The target, a BLUF domain-containing protein from Zobellia: MYSLSYESIHNGQLREVEIEKIITKWREYNKANSITGCLMTYKHKCIQILEGPKDAIKALYNTIESDNRHHNTSIFSENPIDERAFPEFTMAYLPITLEGKDKSGFQRLKMNIAILSDFTNPVHTTAVLFWKKIKEYIDSDAASI

The starting design, a 63-residue minibinder: MKAKKLYKKASKEEQVIFRRLAVLLFFYIYTGQGKEKLDELVKKNSGNKKVMKAYEELAKVMQ

The predicted pose of the binder on its target:
Amino acid sequence: MYSLSYESIHNGQLREVEIEKIITKWREYNKANSITGCLMTYKHKCIQILEGPKDAIKALYNTIESDNRHHNTSIFSENPIDERAFPEFTMAYLPITLEGKDKSGFQRLKMNIAILSDFTNPVHTTAVLFWKKIKEYIDSDAASI
Amino acid sequence: MKAKKLYKKASKEEQVIFRRLAVLLFFYIYTGQGKEKLDELVKKNSGNKKVMKAYEELAKVMQ
């Protein structure tokens, strides 16, 4: 089994309804190809982890990289894995926003991401780096709150 | 934290179940996703006292 994590910058203007349609199509494709994973969005940033058969993961990434709805797509981790970090999700979706959250709610989210990453760290390196990348973006931006 | 101590003492198989519960609980709390799978996995493992104790301690922290 294989895992790949990448980051990108989406090209703005996507409404939540349009994002949900894209995720629905990914969930259908991922179910058919034994792919699991998680997509995080924060402002214009996308961070995604994919887990499954290597050839299926590479084919999906090539499709994602060619999608003109985002740019600056860059893999930051990939490796063989023995256990999935997201086995229950054909694509979990984590939209992180400041809208409707107070400062304590946002700090609680950050703490729970840290707690979750502690339990997933022994699973595989790409999951560790997925959560670490998310924490880095959230921490650097939270200083402006 | 108490959940992590209980987790480390669990078997490898129990640790796998706990990691699945932890991920499901997180996404349920923050997005509403995975509730049916979370409930199903909790029900399947309700007789495993080690797993359920660790899960209950985690749920206290993540609230």

The site spans target helices, strands and loops. The binder's second helix lays Phe26 and Phe27 against a hydrophobic patch that includes the target's Phe86, Phe89, Leu94, Leu109 and Leu116. Other binder side chains gather around target Phe119, and basic ones pair with target Glu83, Glu88 and Asp118. All structures and binding outcomes here are computed, and none is measured. Each mutant is made from and compared with the reference, the best design so far, and swaps always refer to the binder.

The first mutant combines methionine 1 to tyrosine, glycine 34 to leucine, lysine 37 to glutamate and methionine 62 to arginine. The modelled interaction gets much weaker, and no reliable bound arrangement emerges. In the reference, Met1 touches target Ile115 and Phe119, Met62 lies against target Asn112 and Leu116, and Lys37 hydrogen-bonds to the backbone of target Glu88. A glutamate might repel that acidic residue, and an arginine might sit poorly beside leucine, but the swaps cannot be judged separately.

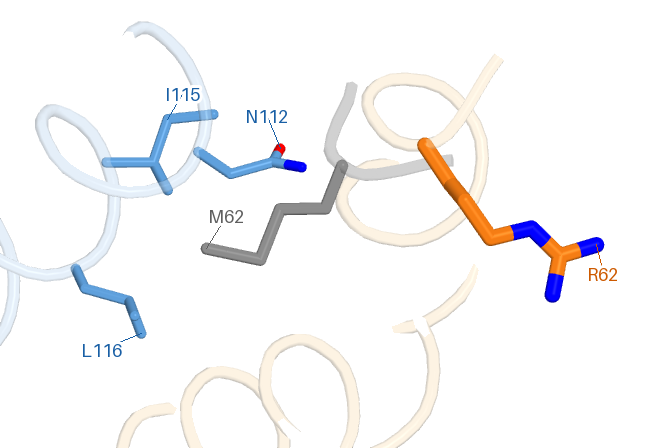
Methionine 62 to arginine beside target Asn112, Ile115 and Leu116, with the old side chain in gray, the new one in orange and target residues in blue. In every panel, a dashed line is a polar contact in that particular model; the description keeps to bonds found in a majority of the models.

Next come arginine 19 to isoleucine, arginine 20 to isoleucine, phenylalanine 26 to tryptophan and leucine 58 to asparagine. Together they are predicted to impair binding severely, leaving the binder's placement uncertain. Isoleucines cannot keep the arginines' salt bridges to target Glu83 and Glu88. Tryptophan also needs more room than Phe26, which nestles among target Leu94, Leu109, Ile113 and Leu116. Either lost charge or crowding could contribute.

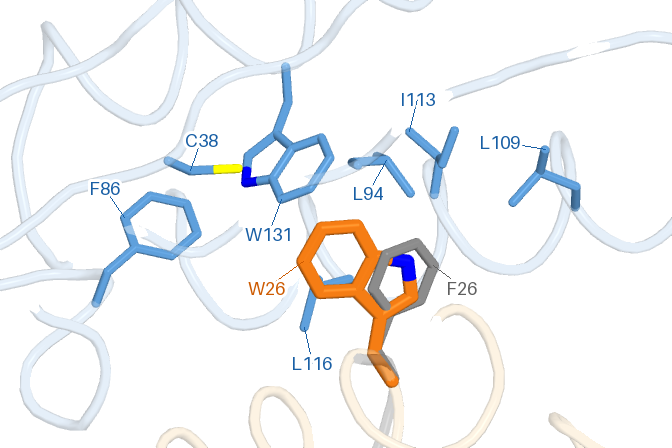
Phenylalanine 26 to tryptophan, with the mutant laid onto the earlier design's pose, among target Phe86, Leu94, Leu109, Ile113, Leu116 and Trp131.

Valine 16 to isoleucine, in the second helix, is predicted to be neutral. Both side chains only graze target Glu83, so the extra carbon finds little to cover. The hydrogen bond from the backbone of binder Gln63 to target Arg108 disappears without evident cost.

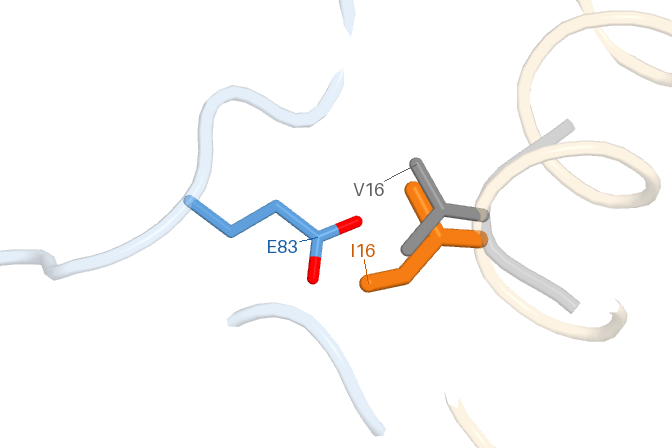
Valine 16 to isoleucine near target Glu83.

Phenylalanine 18 to tyrosine leaves predicted binding about where it was. Phe18 rests on target Phe119, whereas the tyrosine, with its added hydroxyl, hardly reaches it. Binder Lys37 also loses its hydrogen bond to the backbone of target Glu88. Neither contact seems decisive.

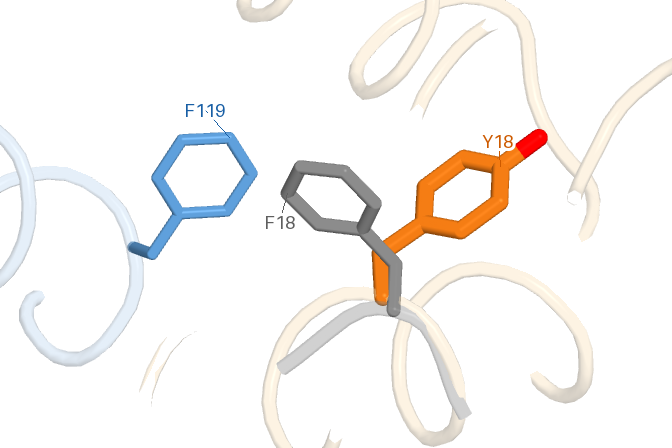
Phenylalanine 18 to tyrosine beside target Phe119.

A further mutant carries phenylalanine 26 to tyrosine, glutamine 33 to tyrosine, glycine 34 to leucine and methionine 62 to tryptophan. It is a far poorer predicted binder, with no dependable docked structure. Position 26 now brings a hydroxyl to a largely nonpolar pocket, and Gln33, which hydrogen-bonds to target Arg27 and the backbone of target Tyr93, gives way to a ring. Positions 34 and 62 gain bulk, as they do in the first mutant. Any of these changes could disturb the fit.

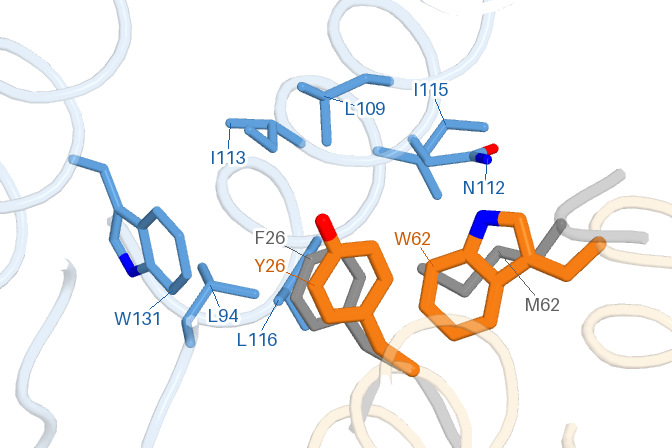
Phenylalanine 26 to tyrosine and methionine 62 to tryptophan near target Leu94, Leu109, Asn112, Ile115 and Leu116.

Methionine 1 to isoleucine, alanine 3 to leucine, leucine 24 to histidine and phenylalanine 26 to threonine are jointly predicted to weaken binding sharply. The complex is too uncertain for new contacts to be read. Threonine is much too short to fill the space of Phe26, and histidine puts a polar ring where Leu24 meets target Glu88 and Phe89. Lost hydrophobic packing is a plausible cause, though no single swap is isolated.

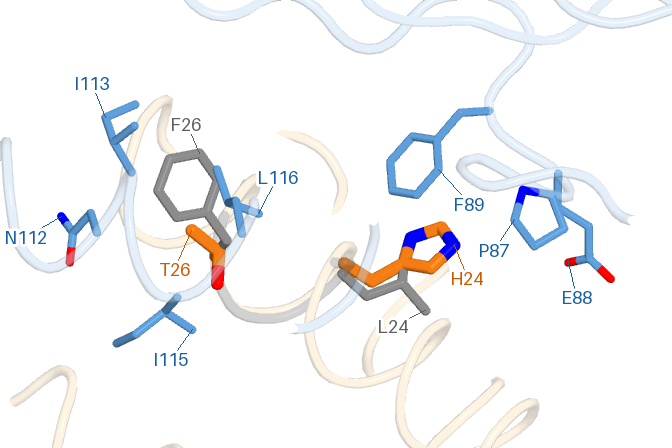
Phenylalanine 26 to threonine and leucine 24 to histidine near target Glu88, Phe89, Ile113 and Leu116.

With alanine 3 to isoleucine, in the first helix, the modelled interaction is essentially unchanged. The larger side chain settles against target Phe119, which alanine only brushes, but binder Met1 and Lys4 lose touch with that ring. The gain and the losses may simply cancel.

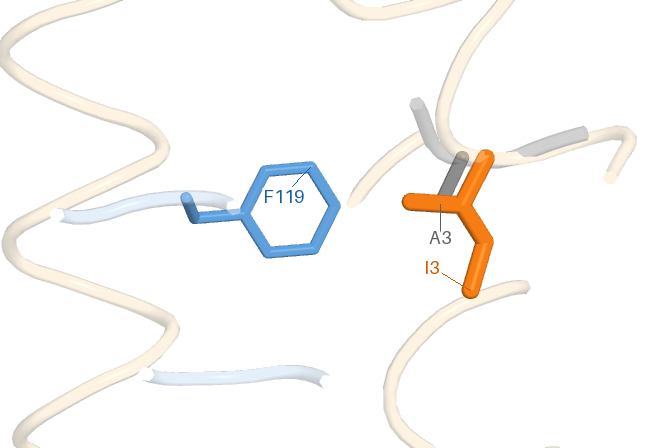
Alanine 3 to isoleucine beside target Phe119.

Tyrosine 30 to asparagine is predicted to strengthen binding. Like the tyrosine, the small amide touches target Leu109 and hydrogen-bonds to target Asn112, although it no longer packs against the latter. Binder Phe26 now reaches target Trp131, while the backbone of binder Met62 loses its hydrogen bond to target Asn112. Removing the bulky ring may let the second helix seat more closely while keeping its polar link. This mutant becomes the reference.

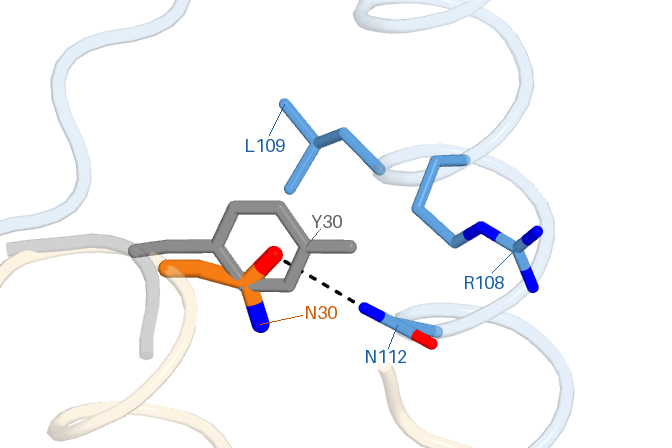
Tyrosine 30 to asparagine beside target Arg108, Leu109 and Asn112.

Valine 16 to histidine makes no clear difference to predicted binding. Histidine lies against target Glu83 and hydrogen-bonds to it, where valine makes only glancing contact. A bond at the rim of a site competes with water, which may be why this one earns so little.

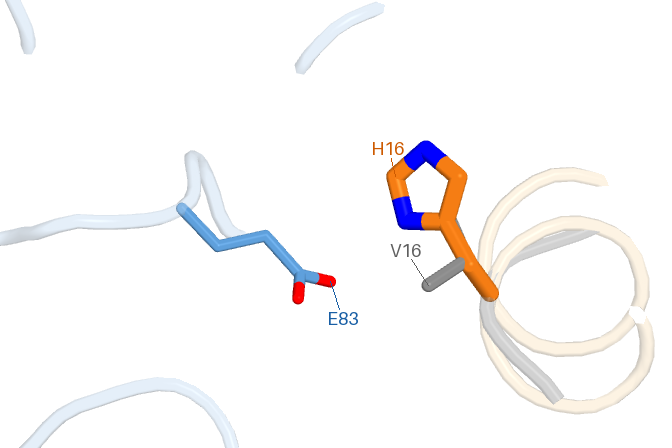
Valine 16 to histidine beside target Glu83.

For valine 23 to threonine, the modelled interaction gets stronger. The two side chains have nearly the same branched shape, and both sit against target Phe86 and Phe89. Threonine replaces a methyl group with a hydroxyl, but no new hydrogen bond to the target appears, so the contacts do not explain the gain. Thr23 joins Asn30 in the reference.

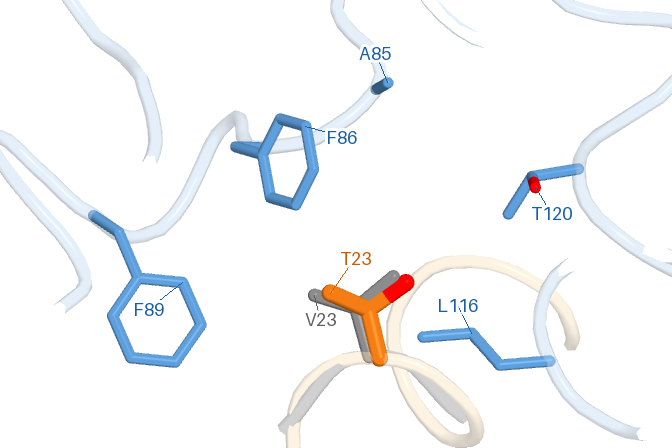
Valine 23 to threonine among target Ala85, Phe86, Phe89, Leu116 and Thr120.

Arginine 19 to tyrosine is predicted to be deleterious. The ring keeps contact with target Phe119 and Val123 and adds Ala85 and Thr120, but it cannot form the salt bridge to target Glu83. Elsewhere, binder Met1, Val16 and Phe27 gain contacts, while binder Arg20 packs less against target Glu88. The charge pair appears to be worth more than the added packing, and Arg19 stays.

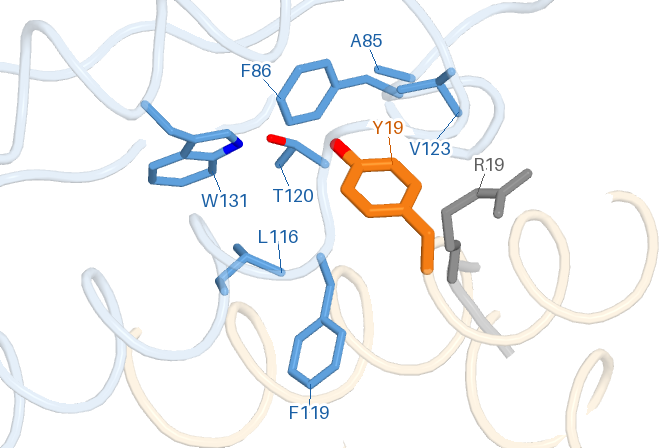
Arginine 19 to tyrosine among target Ala85, Phe119, Thr120 and Val123.

Lysine 4 to methionine, lysine 37 to serine, alanine 59 to valine and valine 61 to alanine together give a better predicted binder. Met4 gives up the salt bridge to target Asp118 but lies against both Asp118 and Phe119. Ser37 still touches target Glu88, without lysine's hydrogen bond to its backbone. Positions 59 and 61, in the fourth helix, have little or no contact with the target. New contacts join binder Met1 to target Ile115, binder Arg19 to target Pro122, and binder Leu58 to target Phe119. Closer packing around Phe119 may account for the gain, but the credit belongs to the set, and all four swaps enter the reference.

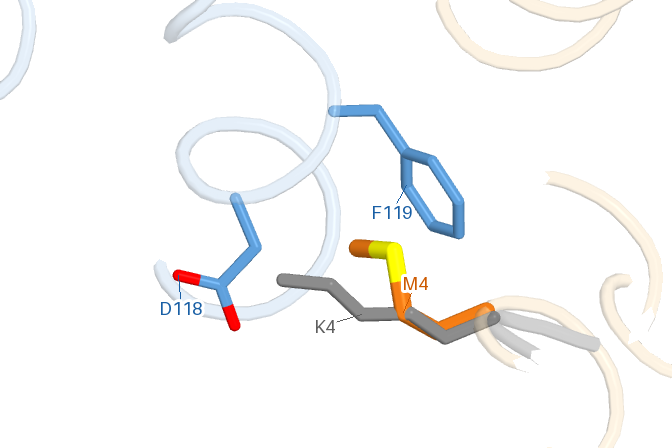
Lysine 4 to methionine beside target Asp118 and Phe119.

The next mutant has valine 16 to threonine, phenylalanine 18 to tryptophan, phenylalanine 27 to aspartate and alanine 61 to asparagine. Predicted binding is much weaker, and no trustworthy complex forms. In the reference, Phe27 lies among target Cys38, Phe86, Phe89 and Ala92. Aspartate would remove that packing and bury a charge in nonpolar surroundings. It is the likeliest cause on chemical grounds, although the accompanying swaps may share the blame.

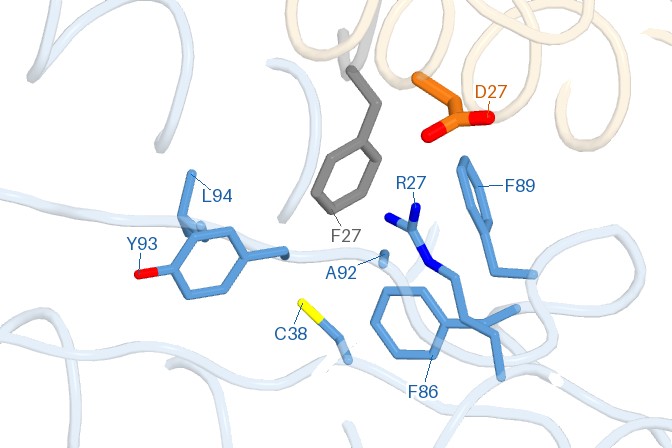
Phenylalanine 27 to aspartate among target Cys38, Phe86, Phe89, Ala92 and Leu94.

Glutamate 13 to serine is predicted to have no real effect on binding. Neither residue makes lasting contact with the target, so removing this charge from the second helix leaves the interface much as it was.

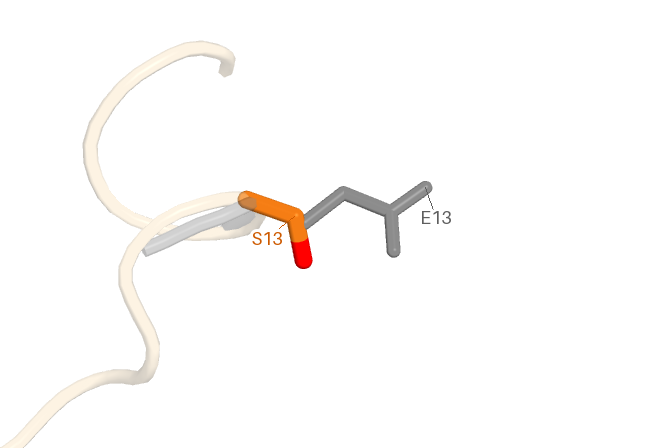
Glutamate 13 to serine, with no target residue close enough to be drawn.

At the binder's C-terminus, glutamine 63 to asparagine is predicted to be neutral. The amide is shortened by one carbon, and both versions merely skim target Arg108. A loosely engaged chain end probably has little to gain or lose.

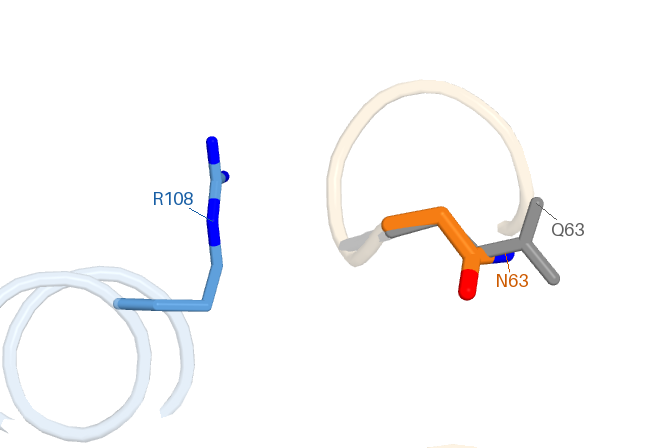
Glutamine 63 to asparagine near target Arg108.

Alanine 3 to leucine, phenylalanine 26 to valine, isoleucine 29 to alanine and glutamine 33 to asparagine are predicted to impair binding greatly. Val26 still touches target Asn112 and Leu116, but no longer reaches Leu94, Leu109, Ile113 or Trp131. Asn33 loses glutamine's hydrogen bonds to target Arg27 and the Tyr93 backbone, and Ala29 loses a faint contact with target Asn112. Leu3 meets target Phe119 as binder Met1 leaves it, a trade resembling the neutral one with Ile3. Among other shifts, the Met62 backbone hydrogen bond to target Asn112, present again in the reference, breaks. The underfilled pocket and the lost bonds at position 33 are the leading suspects, but their effects cannot be separated.

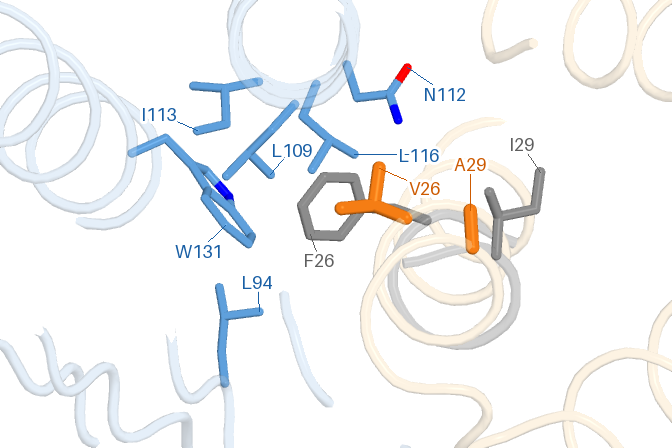
Phenylalanine 26 to valine and isoleucine 29 to alanine near target Leu94, Leu109, Asn112, Ile113, Leu116 and Trp131.

Alanine 61 to serine neither improves nor impairs predicted binding appreciably. Alanine lies at the fringe of target Met111, Asn112 and Ile115, and serine at the fringe of Arg108, Asn112 and Ile115. The new hydroxyl finds no bonding partner on the target.

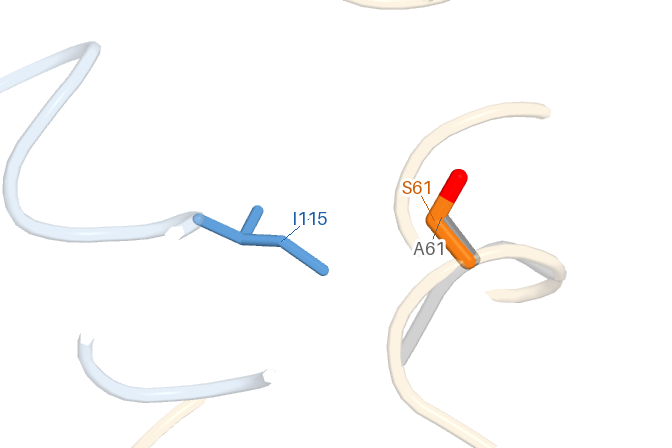
Alanine 61 to serine near target Ile115.

Alanine 10 to methionine, in the loop between the binder's first two helices, is predicted to be beneficial. Neither side chain has a persistent contact with the target, and the only change at the interface is that binder Arg19 leaves target Pro122. The contacts therefore offer no explanation, though an effect on the binder's own packing is possible. Met10 is kept in the reference.

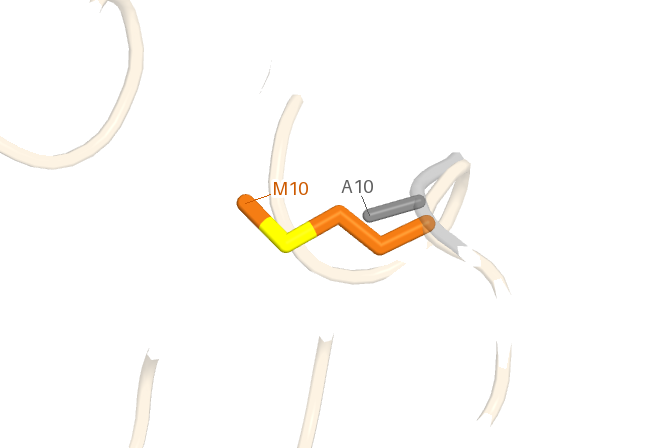
Alanine 10 to methionine, with no target residue near enough to be shown.

With methionine 4 to tryptophan, the modelled interaction gets weaker. Tryptophan keeps the contact with target Phe119 but loses the one with Asp118, which both lysine and methionine reach. A long, flexible chain seems to suit this spot better than a broad, rigid ring, so Met4 remains.

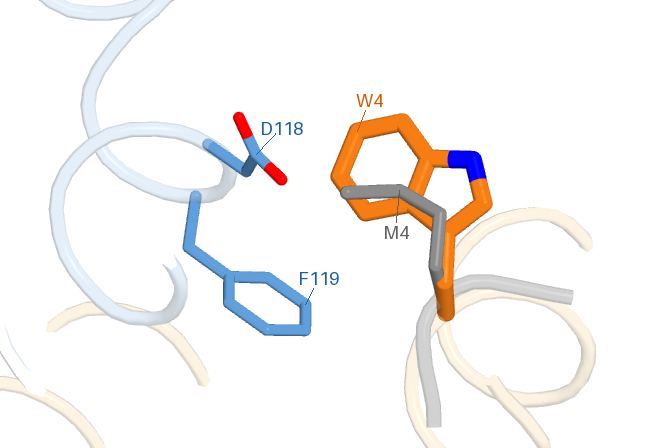
Methionine 4 to tryptophan beside target Asp118 and Phe119.

The best design overall carries Met4, Met10, Thr23, Asn30, Ser37, Val59 and Ala61. It is a far better predicted binder than the starting design, and its interface is modelled with confidence.

Its sequence: MKAMKLYKKMSKEEQVIFRRLATLLFFYINTGQGKESLDELVKKNSGNKKVMKAYEELVKAMQ

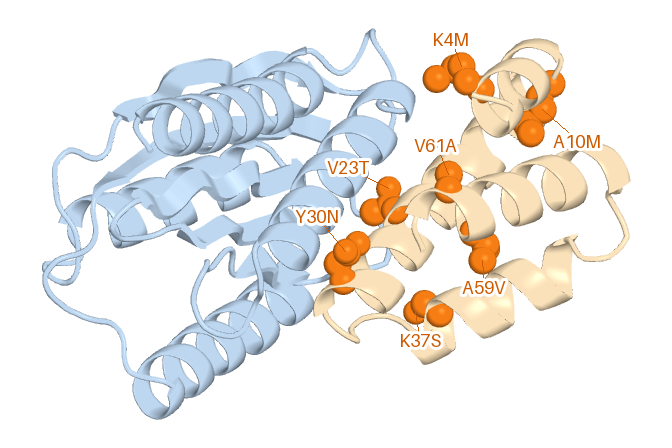
The whole final complex, with the target in pale blue, the binder in pale orange and the side chains that differ from the start as orange spheres.

For this target, the predictions favor a second helix with an aromatic center and polar flanks. Binder Phe26 fills the pocket lined by target Leu94, Leu109, Ile113, Leu116 and Trp131, while binder Phe27 and Leu24 cover the neighboring patch around target Phe89. Every mutant that alters these positions is a much poorer predicted binder, though always with other swaps present. Nearby, the predictions prefer a small amide to tyrosine at position 30, bonded to target Asn112, and threonine to valine at position 23, against target Phe86.

Around this center, they favor keeping Arg19 paired with target Glu83. With less direct evidence, they also support Arg20 against target Glu88, the long amide of Gln33 reaching target Arg27 and Tyr93, and Met62 against target Asn112 and Leu116. Target Phe119 is well served by a cluster of the binder's Met4, Tyr7, Phe18 and Leu58, and methionine is favored at position 10 despite lying off the interface. Single swaps at positions 3, 13, 16, 18, 61 and 63 change little. The predictions argue against tyrosine at 19 and tryptophan at 4 and, more tentatively, against resizing Phe26 or placing a charge at 27.